Substitutions in a minibinder against a Bacteroidales sodium:proton antiporter

The target was a sodium:proton antiporter from Bacteroidales, possibly just one domain of it.

Target sequence: MIKIELLENIDRLIKWRAEVIREVFAVDPSDELLRANRKYYERHIPDGSHVAVVATVEEEEVGCGAICLSDELPSPDNPSGHCAYLMNIYVRQQYRSHGIGHAIVRNLVDRARKLGCDKIYLETTSQARPLYKGIGFEELPGILKYVDTQDK

Starting minibinder sequence: SLDELSANDFRFAVAVAAARLKGRFSKKERREAREKLAARADRLEKKGVTVSREEFVESAIEAYGDPSVRPEAEEAVEVAQQ

All structures and effects on binding described here were computed, not measured, and reflect how a structure prediction model judged the interface.

The first variant carried Q82D, and computed binding went down. Q82, the binder's last residue, had made a backbone hydrogen bond to target K114. An aspartate might seem a natural partner for that lysine, but the variant could not be placed reliably on the target, so the cause of the loss was unclear. The starting sequence remained the working design.

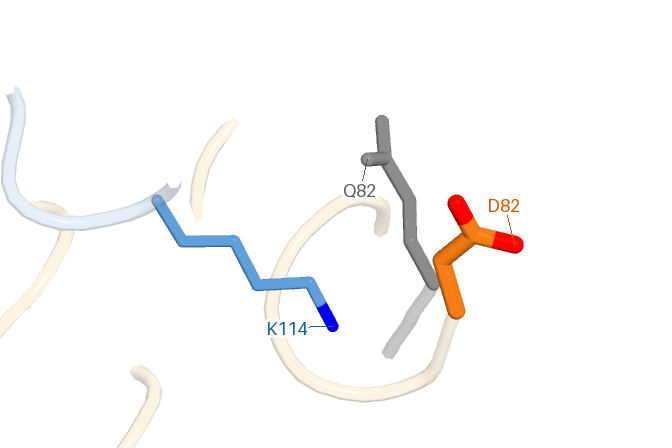
Q82D near target K114, with the old side chain in gray, the new one in orange and the target in blue. In every panel, a dashed line is a polar contact in that particular model; the text goes by what most predictions agree on, which may be fewer bonds.

V79A left computed binding about the same and was not kept. The valine, in binder helix 4, had packed against target K114. Alanine still did so and added a backbone hydrogen bond, while binder R20 and Q82 lost their hydrogen bonds to the same lysine. The gain may have offset the losses.

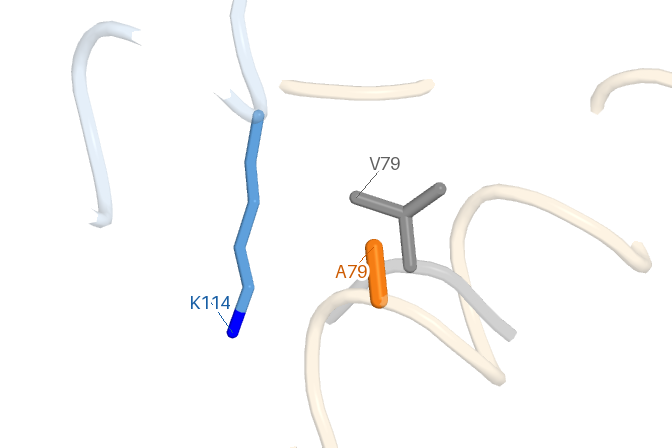
V79A with target K114.

With L44V, computed binding went up, and this variant became the working design. Neither leucine nor valine at this position in binder helix 2 made steady contact with the target. The contacts therefore did not explain the gain, although a smaller side chain could have adjusted how the binder's helices sat together.

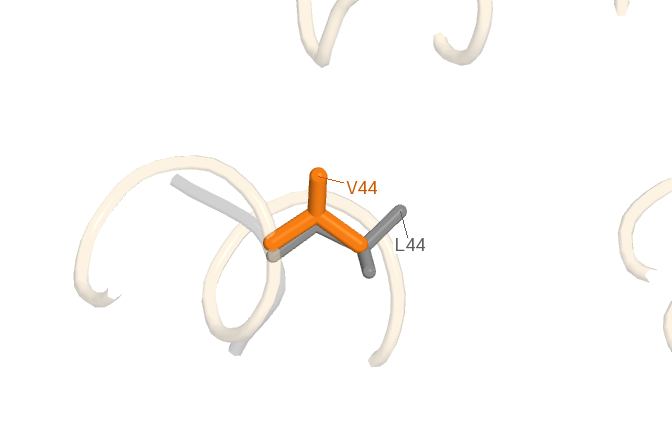
L44V, with no target residue close enough to be drawn.

A15L sent computed binding sharply down and was set aside. The alanine, in binder helix 1, had only grazed target L115. With leucine the binder took a different pose, in which the new side chain lay against target V57, E60 and Y95. In this background, the added nonpolar bulk seemed to favor another, poorer arrangement.

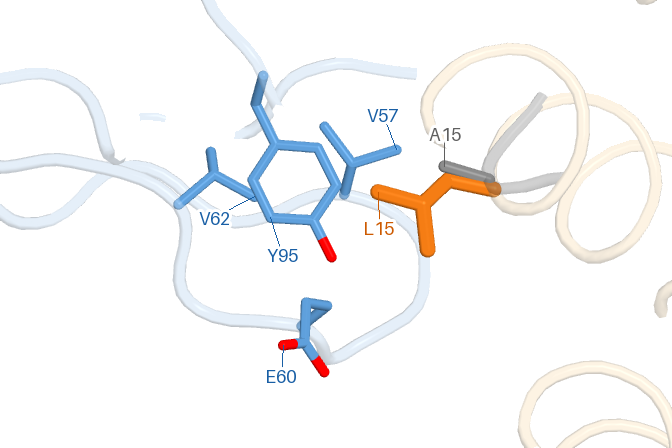
A15L with target V57, E60, V62 and Y95, the old binder laid onto the new pose.

The double substitution F12T/A19I was expected to hurt badly and was discarded. In binder helix 1, F12 had rested among target L6, R111, K114 and L115, while A19 just brushed L115. No dependable pose emerged for the variant. Loss of the aromatic ring, which can cover leucines and the aliphatic stems of basic residues, was a plausible cause, but crowding by isoleucine could also have contributed.

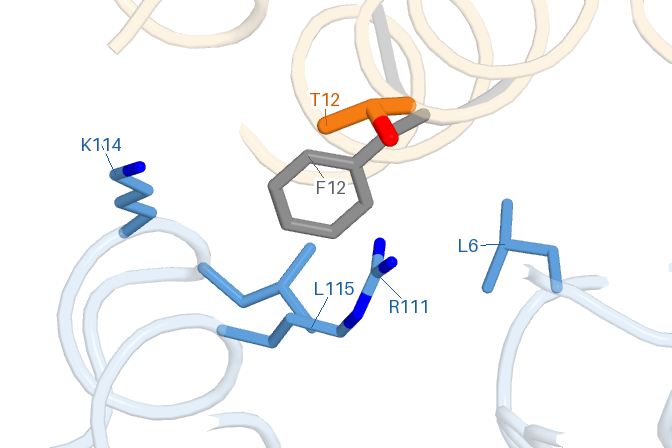
F12T with target L6, R111, K114 and L115, the variant laid onto the earlier design's pose.

K22R was expected to help and joined L44V in the working design. The lysine, in a binder loop, had formed a salt bridge with target D71. Arginine instead lay against target H82 and hydrogen bonded both to it and to the backbone of target L115. Since the charge was unchanged, the gain probably came from the flat guanidinium group, which can pack on a ring while donating hydrogen bonds in several directions. This apparently outweighed the loss of the D71 bridge and of another between binder K27 and target D47.

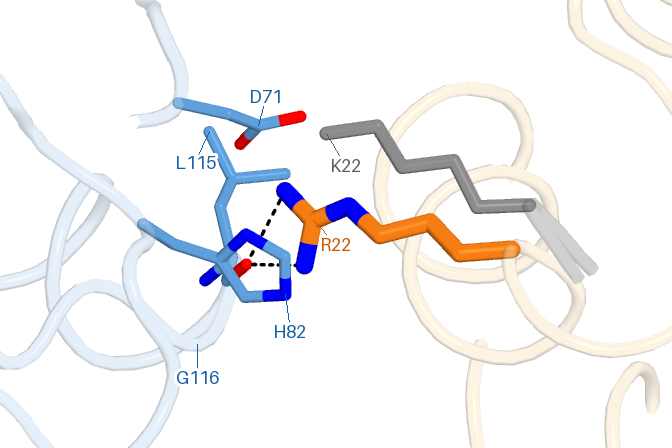
K22R with target D71, H82, L115 and G116.

A15L was tried again, now alongside R22, and computed binding went up. In place of alanine's glancing contact with target L115, leucine packed against target V51, a good nonpolar match. Only K22R distinguished this variant from the earlier A15L variant, so the arginine may have steadied the pose enough for leucine to fill nearby space without displacing the binder. The substitution was carried forward.

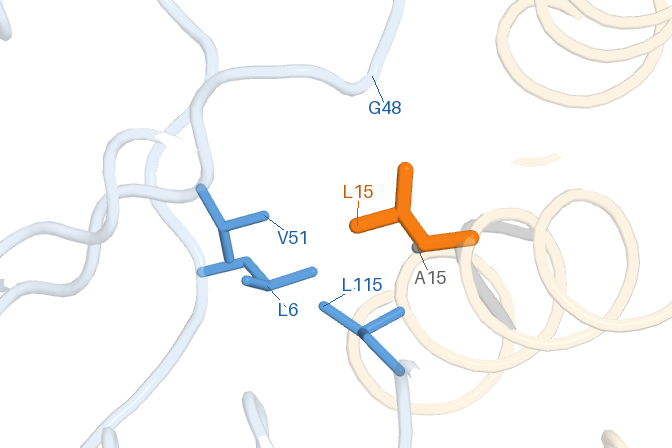
A15L with target L6, G48, V51 and L115.

S6T made no appreciable difference to computed binding, and serine was retained. This binder loop position had no lasting contact with the target before or after, so the added methyl group presumably had nothing to engage.

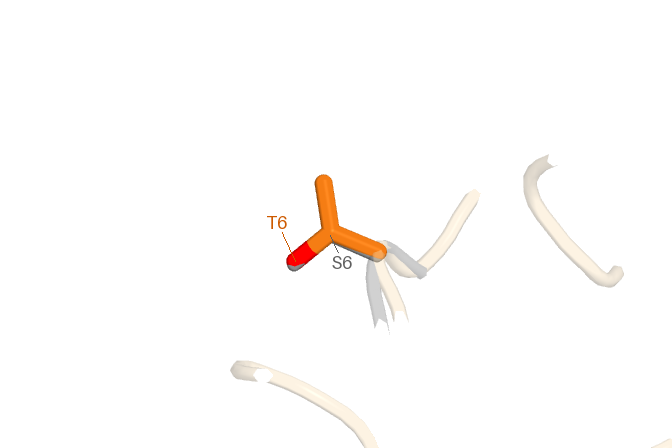
S6T, with no target residue near enough to be shown.

Q82D, repeated on the current working design, left computed binding essentially level and was not adopted. The glutamine's backbone hydrogen bond to target K114 gave way to a faint contact. An interface that now included L15 and R22 may have depended less on the end of the binder chain.

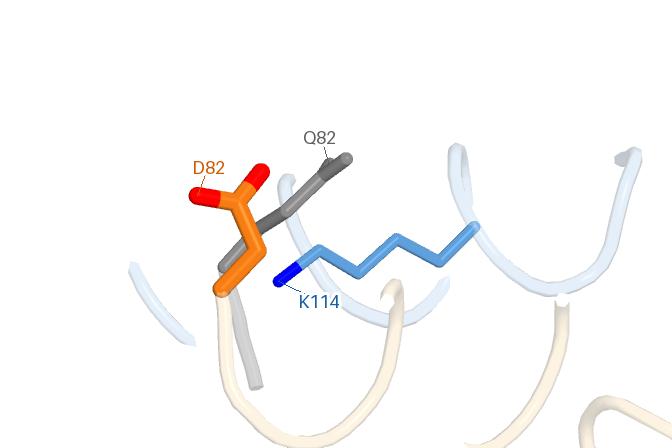
Q82D beside target K114.

Computed binding went up with R34M/Q81L, and both substitutions entered the working design. R34, in binder helix 2, had hydrogen bonded to the backbone of target P46 and D47 and packed against D47 and G48. Methionine kept only the packing on D47. Position 81, in binder helix 4, had no steady target contact in either form.

New contacts appeared elsewhere: binder L15 reached target L6, binder R31 hydrogen bonded to the backbone of target R43, and binder E35 settled against target P46. A flexible, uncharged methionine may have let helix 2 sit better along this target loop, but neither substitution was tested alone, so the credit belonged to the pair.

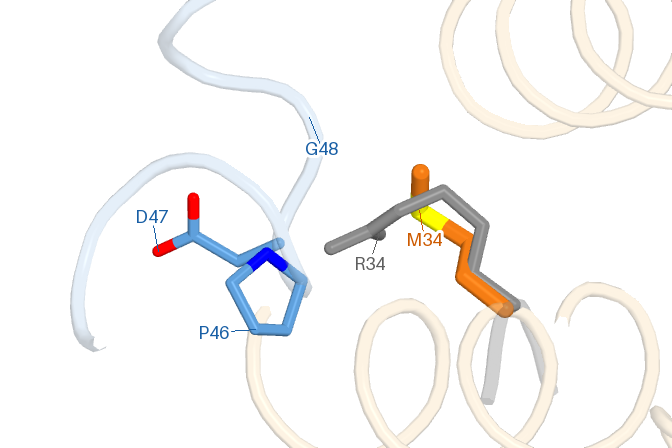
R34M with target P46, D47 and G48.

Another variant with Q82D was predicted to be neutral, and glutamine stayed. This time it was the glutamine that scarcely met target K114 and the aspartate that made the backbone hydrogen bond. That bond had now been both lost and gained with little effect, suggesting that it contributed little in these later designs.

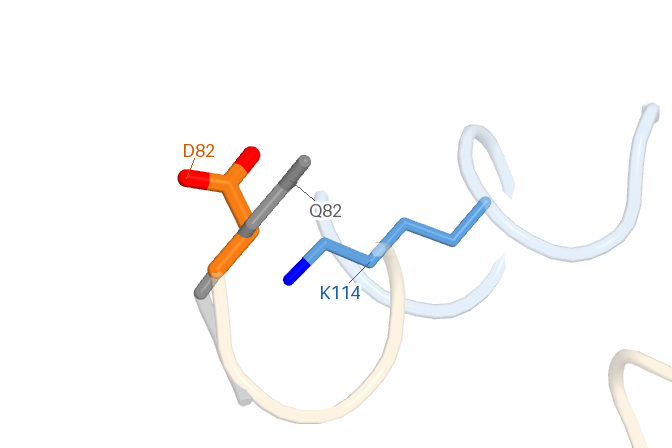
Q82D and target K114.

F12W/L15K also left computed binding about where it was, and the working design stood. In binder helix 1, tryptophan preserved the packing on target L6, R111 and L115, though not on K114. Lysine gave up leucine's contact with target L6 but still lay against V51 and formed a salt bridge with target E8, as its aliphatic stem and charged tip allow. Binder Q82 gained a hydrogen bond to target K114, while binder R31 lost its bond to the backbone of target R43. The exchanges seemed to balance, although the separate effects of the substitutions remained unknown.

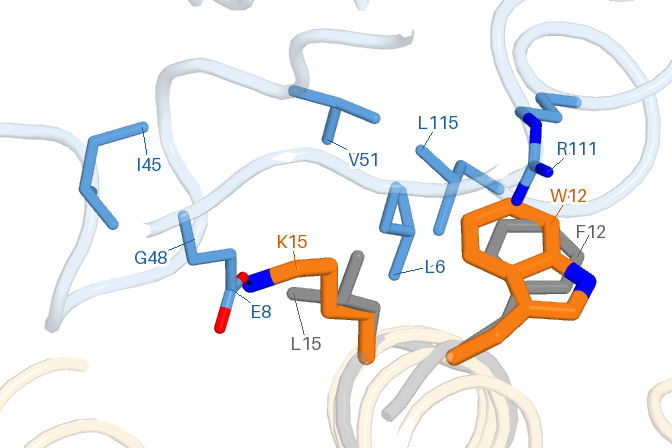
F12W/L15K with target L6, E8, I45, G48, V51, R111 and L115.

With R11Y, computed binding went down steeply, and the variant was dropped. R11, in binder helix 1, had formed a salt bridge with target E8, and with tyrosine there the binder had no convincing placement. A neutral, more rigid side chain could not reproduce the charge pair, which probably helped to hold the helix in register.

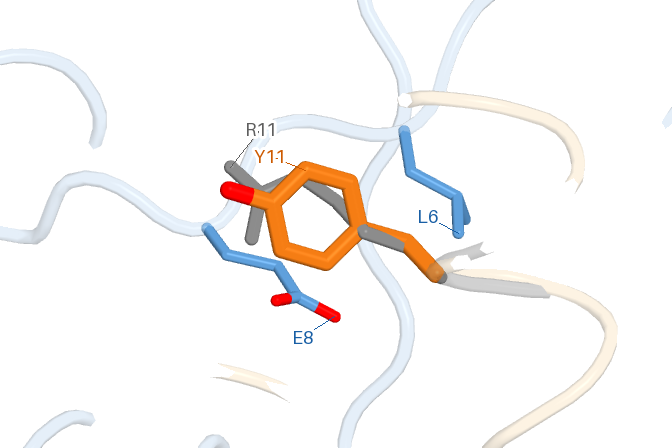
R11Y with target L6 and E8, the variant laid onto the earlier design's pose.

V79T was expected neither to help nor to hurt and was not carried forward. Threonine, close to valine in shape, kept both the packing and the backbone hydrogen bond to target K114. Elsewhere, binder L15 lost contact with target L6, binder R20 with the backbone of target K114, and binder E35 with target P46, apparently at little cost.

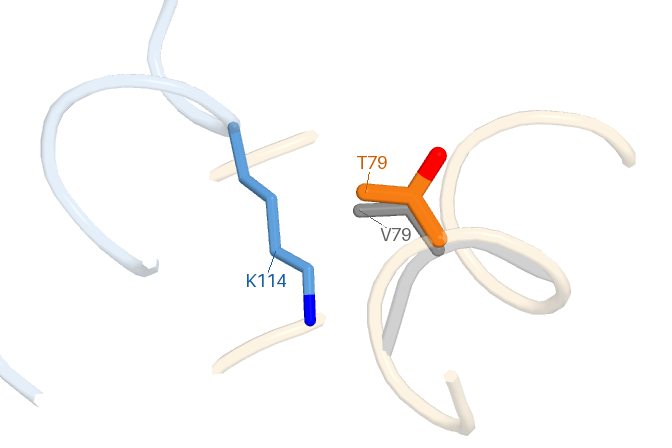
V79T with target K114.

R22K/S59I lowered computed binding and was rejected. The lysine returned to its salt bridge with target D71, giving up arginine's contacts with target H82 and the L115 backbone, and binder E35 left target P46. Position 59, in binder helix 3, made no steady target contact as either residue. The decline agreed with the earlier gain from K22R alone, though an effect of S59I could not be excluded.

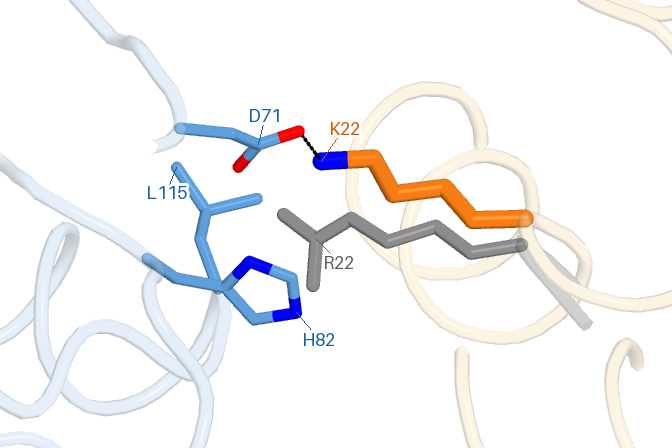
R22K with target D71, H82 and L115.

F12K was expected to hurt severely, and phenylalanine was retained. Its ring had packed against target L6, R111, K114 and L115, whereas the lysine variant yielded no trustworthy pose. The substitution removed a broad nonpolar surface and would have put a positive charge beside target R111 and K114, either of which could have accounted for the loss.

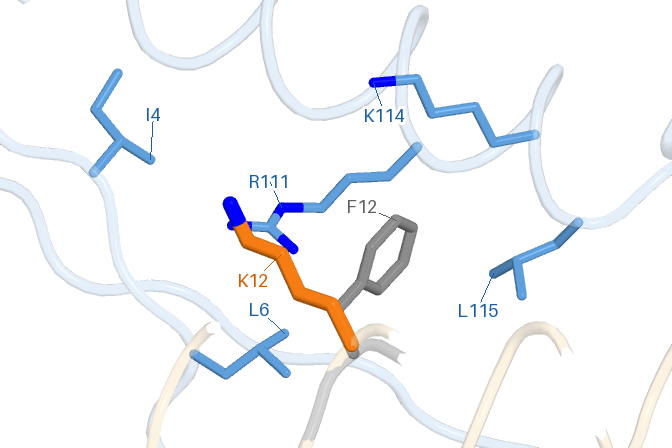
F12K with target I4, L6, R111, K114 and L115, the variant laid onto the earlier design's pose.

The best design overall combined A15L/K22R/R34M/L44V/Q81L. Its computed binding was far above that of the starting design, and its interface was predicted with confidence.

Final minibinder sequence: SLDELSANDFRFAVLVAAARLRGRFSKKERREAMEKLAARADRVEKKGVTVSREEFVESAIEAYGDPSVRPEAEEAVEVALQ

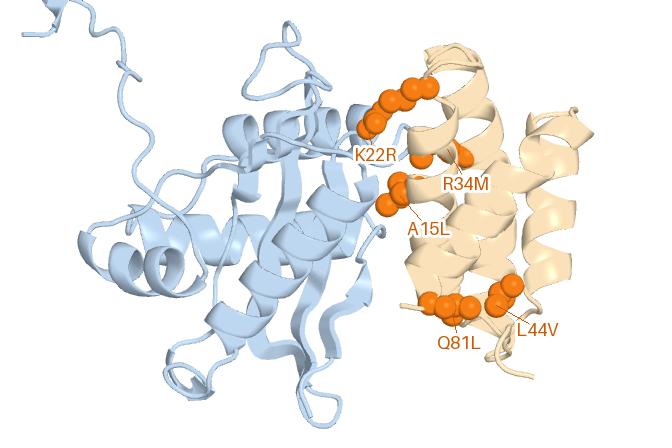
The whole final complex, with the target in pale blue, the binder in pale orange and the side chains that differ from the start as orange spheres.

Against this target, the predictions favored a binder whose first helix presented a nonpolar face with polar contacts at its edges. F12 lay among target L6, R111, K114 and L115, with binder L15 against target L6 and V51 and binder A19 against target L115. Position 12 appeared to need an aromatic ring, and tryptophan was tolerated when paired with lysine at 15. On either side, the predictions preferred arginine: at 11 to pair with target E8, and at 22 to engage target H82 and the L115 backbone. Binder N8 and R20 hydrogen bonded to the backbone of target L6 and K114, respectively, but were never varied.

In helix 2, binder R31, M34 and E35 covered the target loop at P46 and D47, with R31 supplying a salt bridge to D47. Methionine at 34 was favored together with leucine at 81, and valine at 44 was favored without any steady target contact. Position 79 accepted valine, alanine or threonine against target K114, while aspartate at 82 never offered a gain. The predictions argued against lysine at 12, the F12T/A19I pair, tyrosine in place of the charge at 11, lysine in place of arginine at 22, and leucine at 15 unless R22 was already present.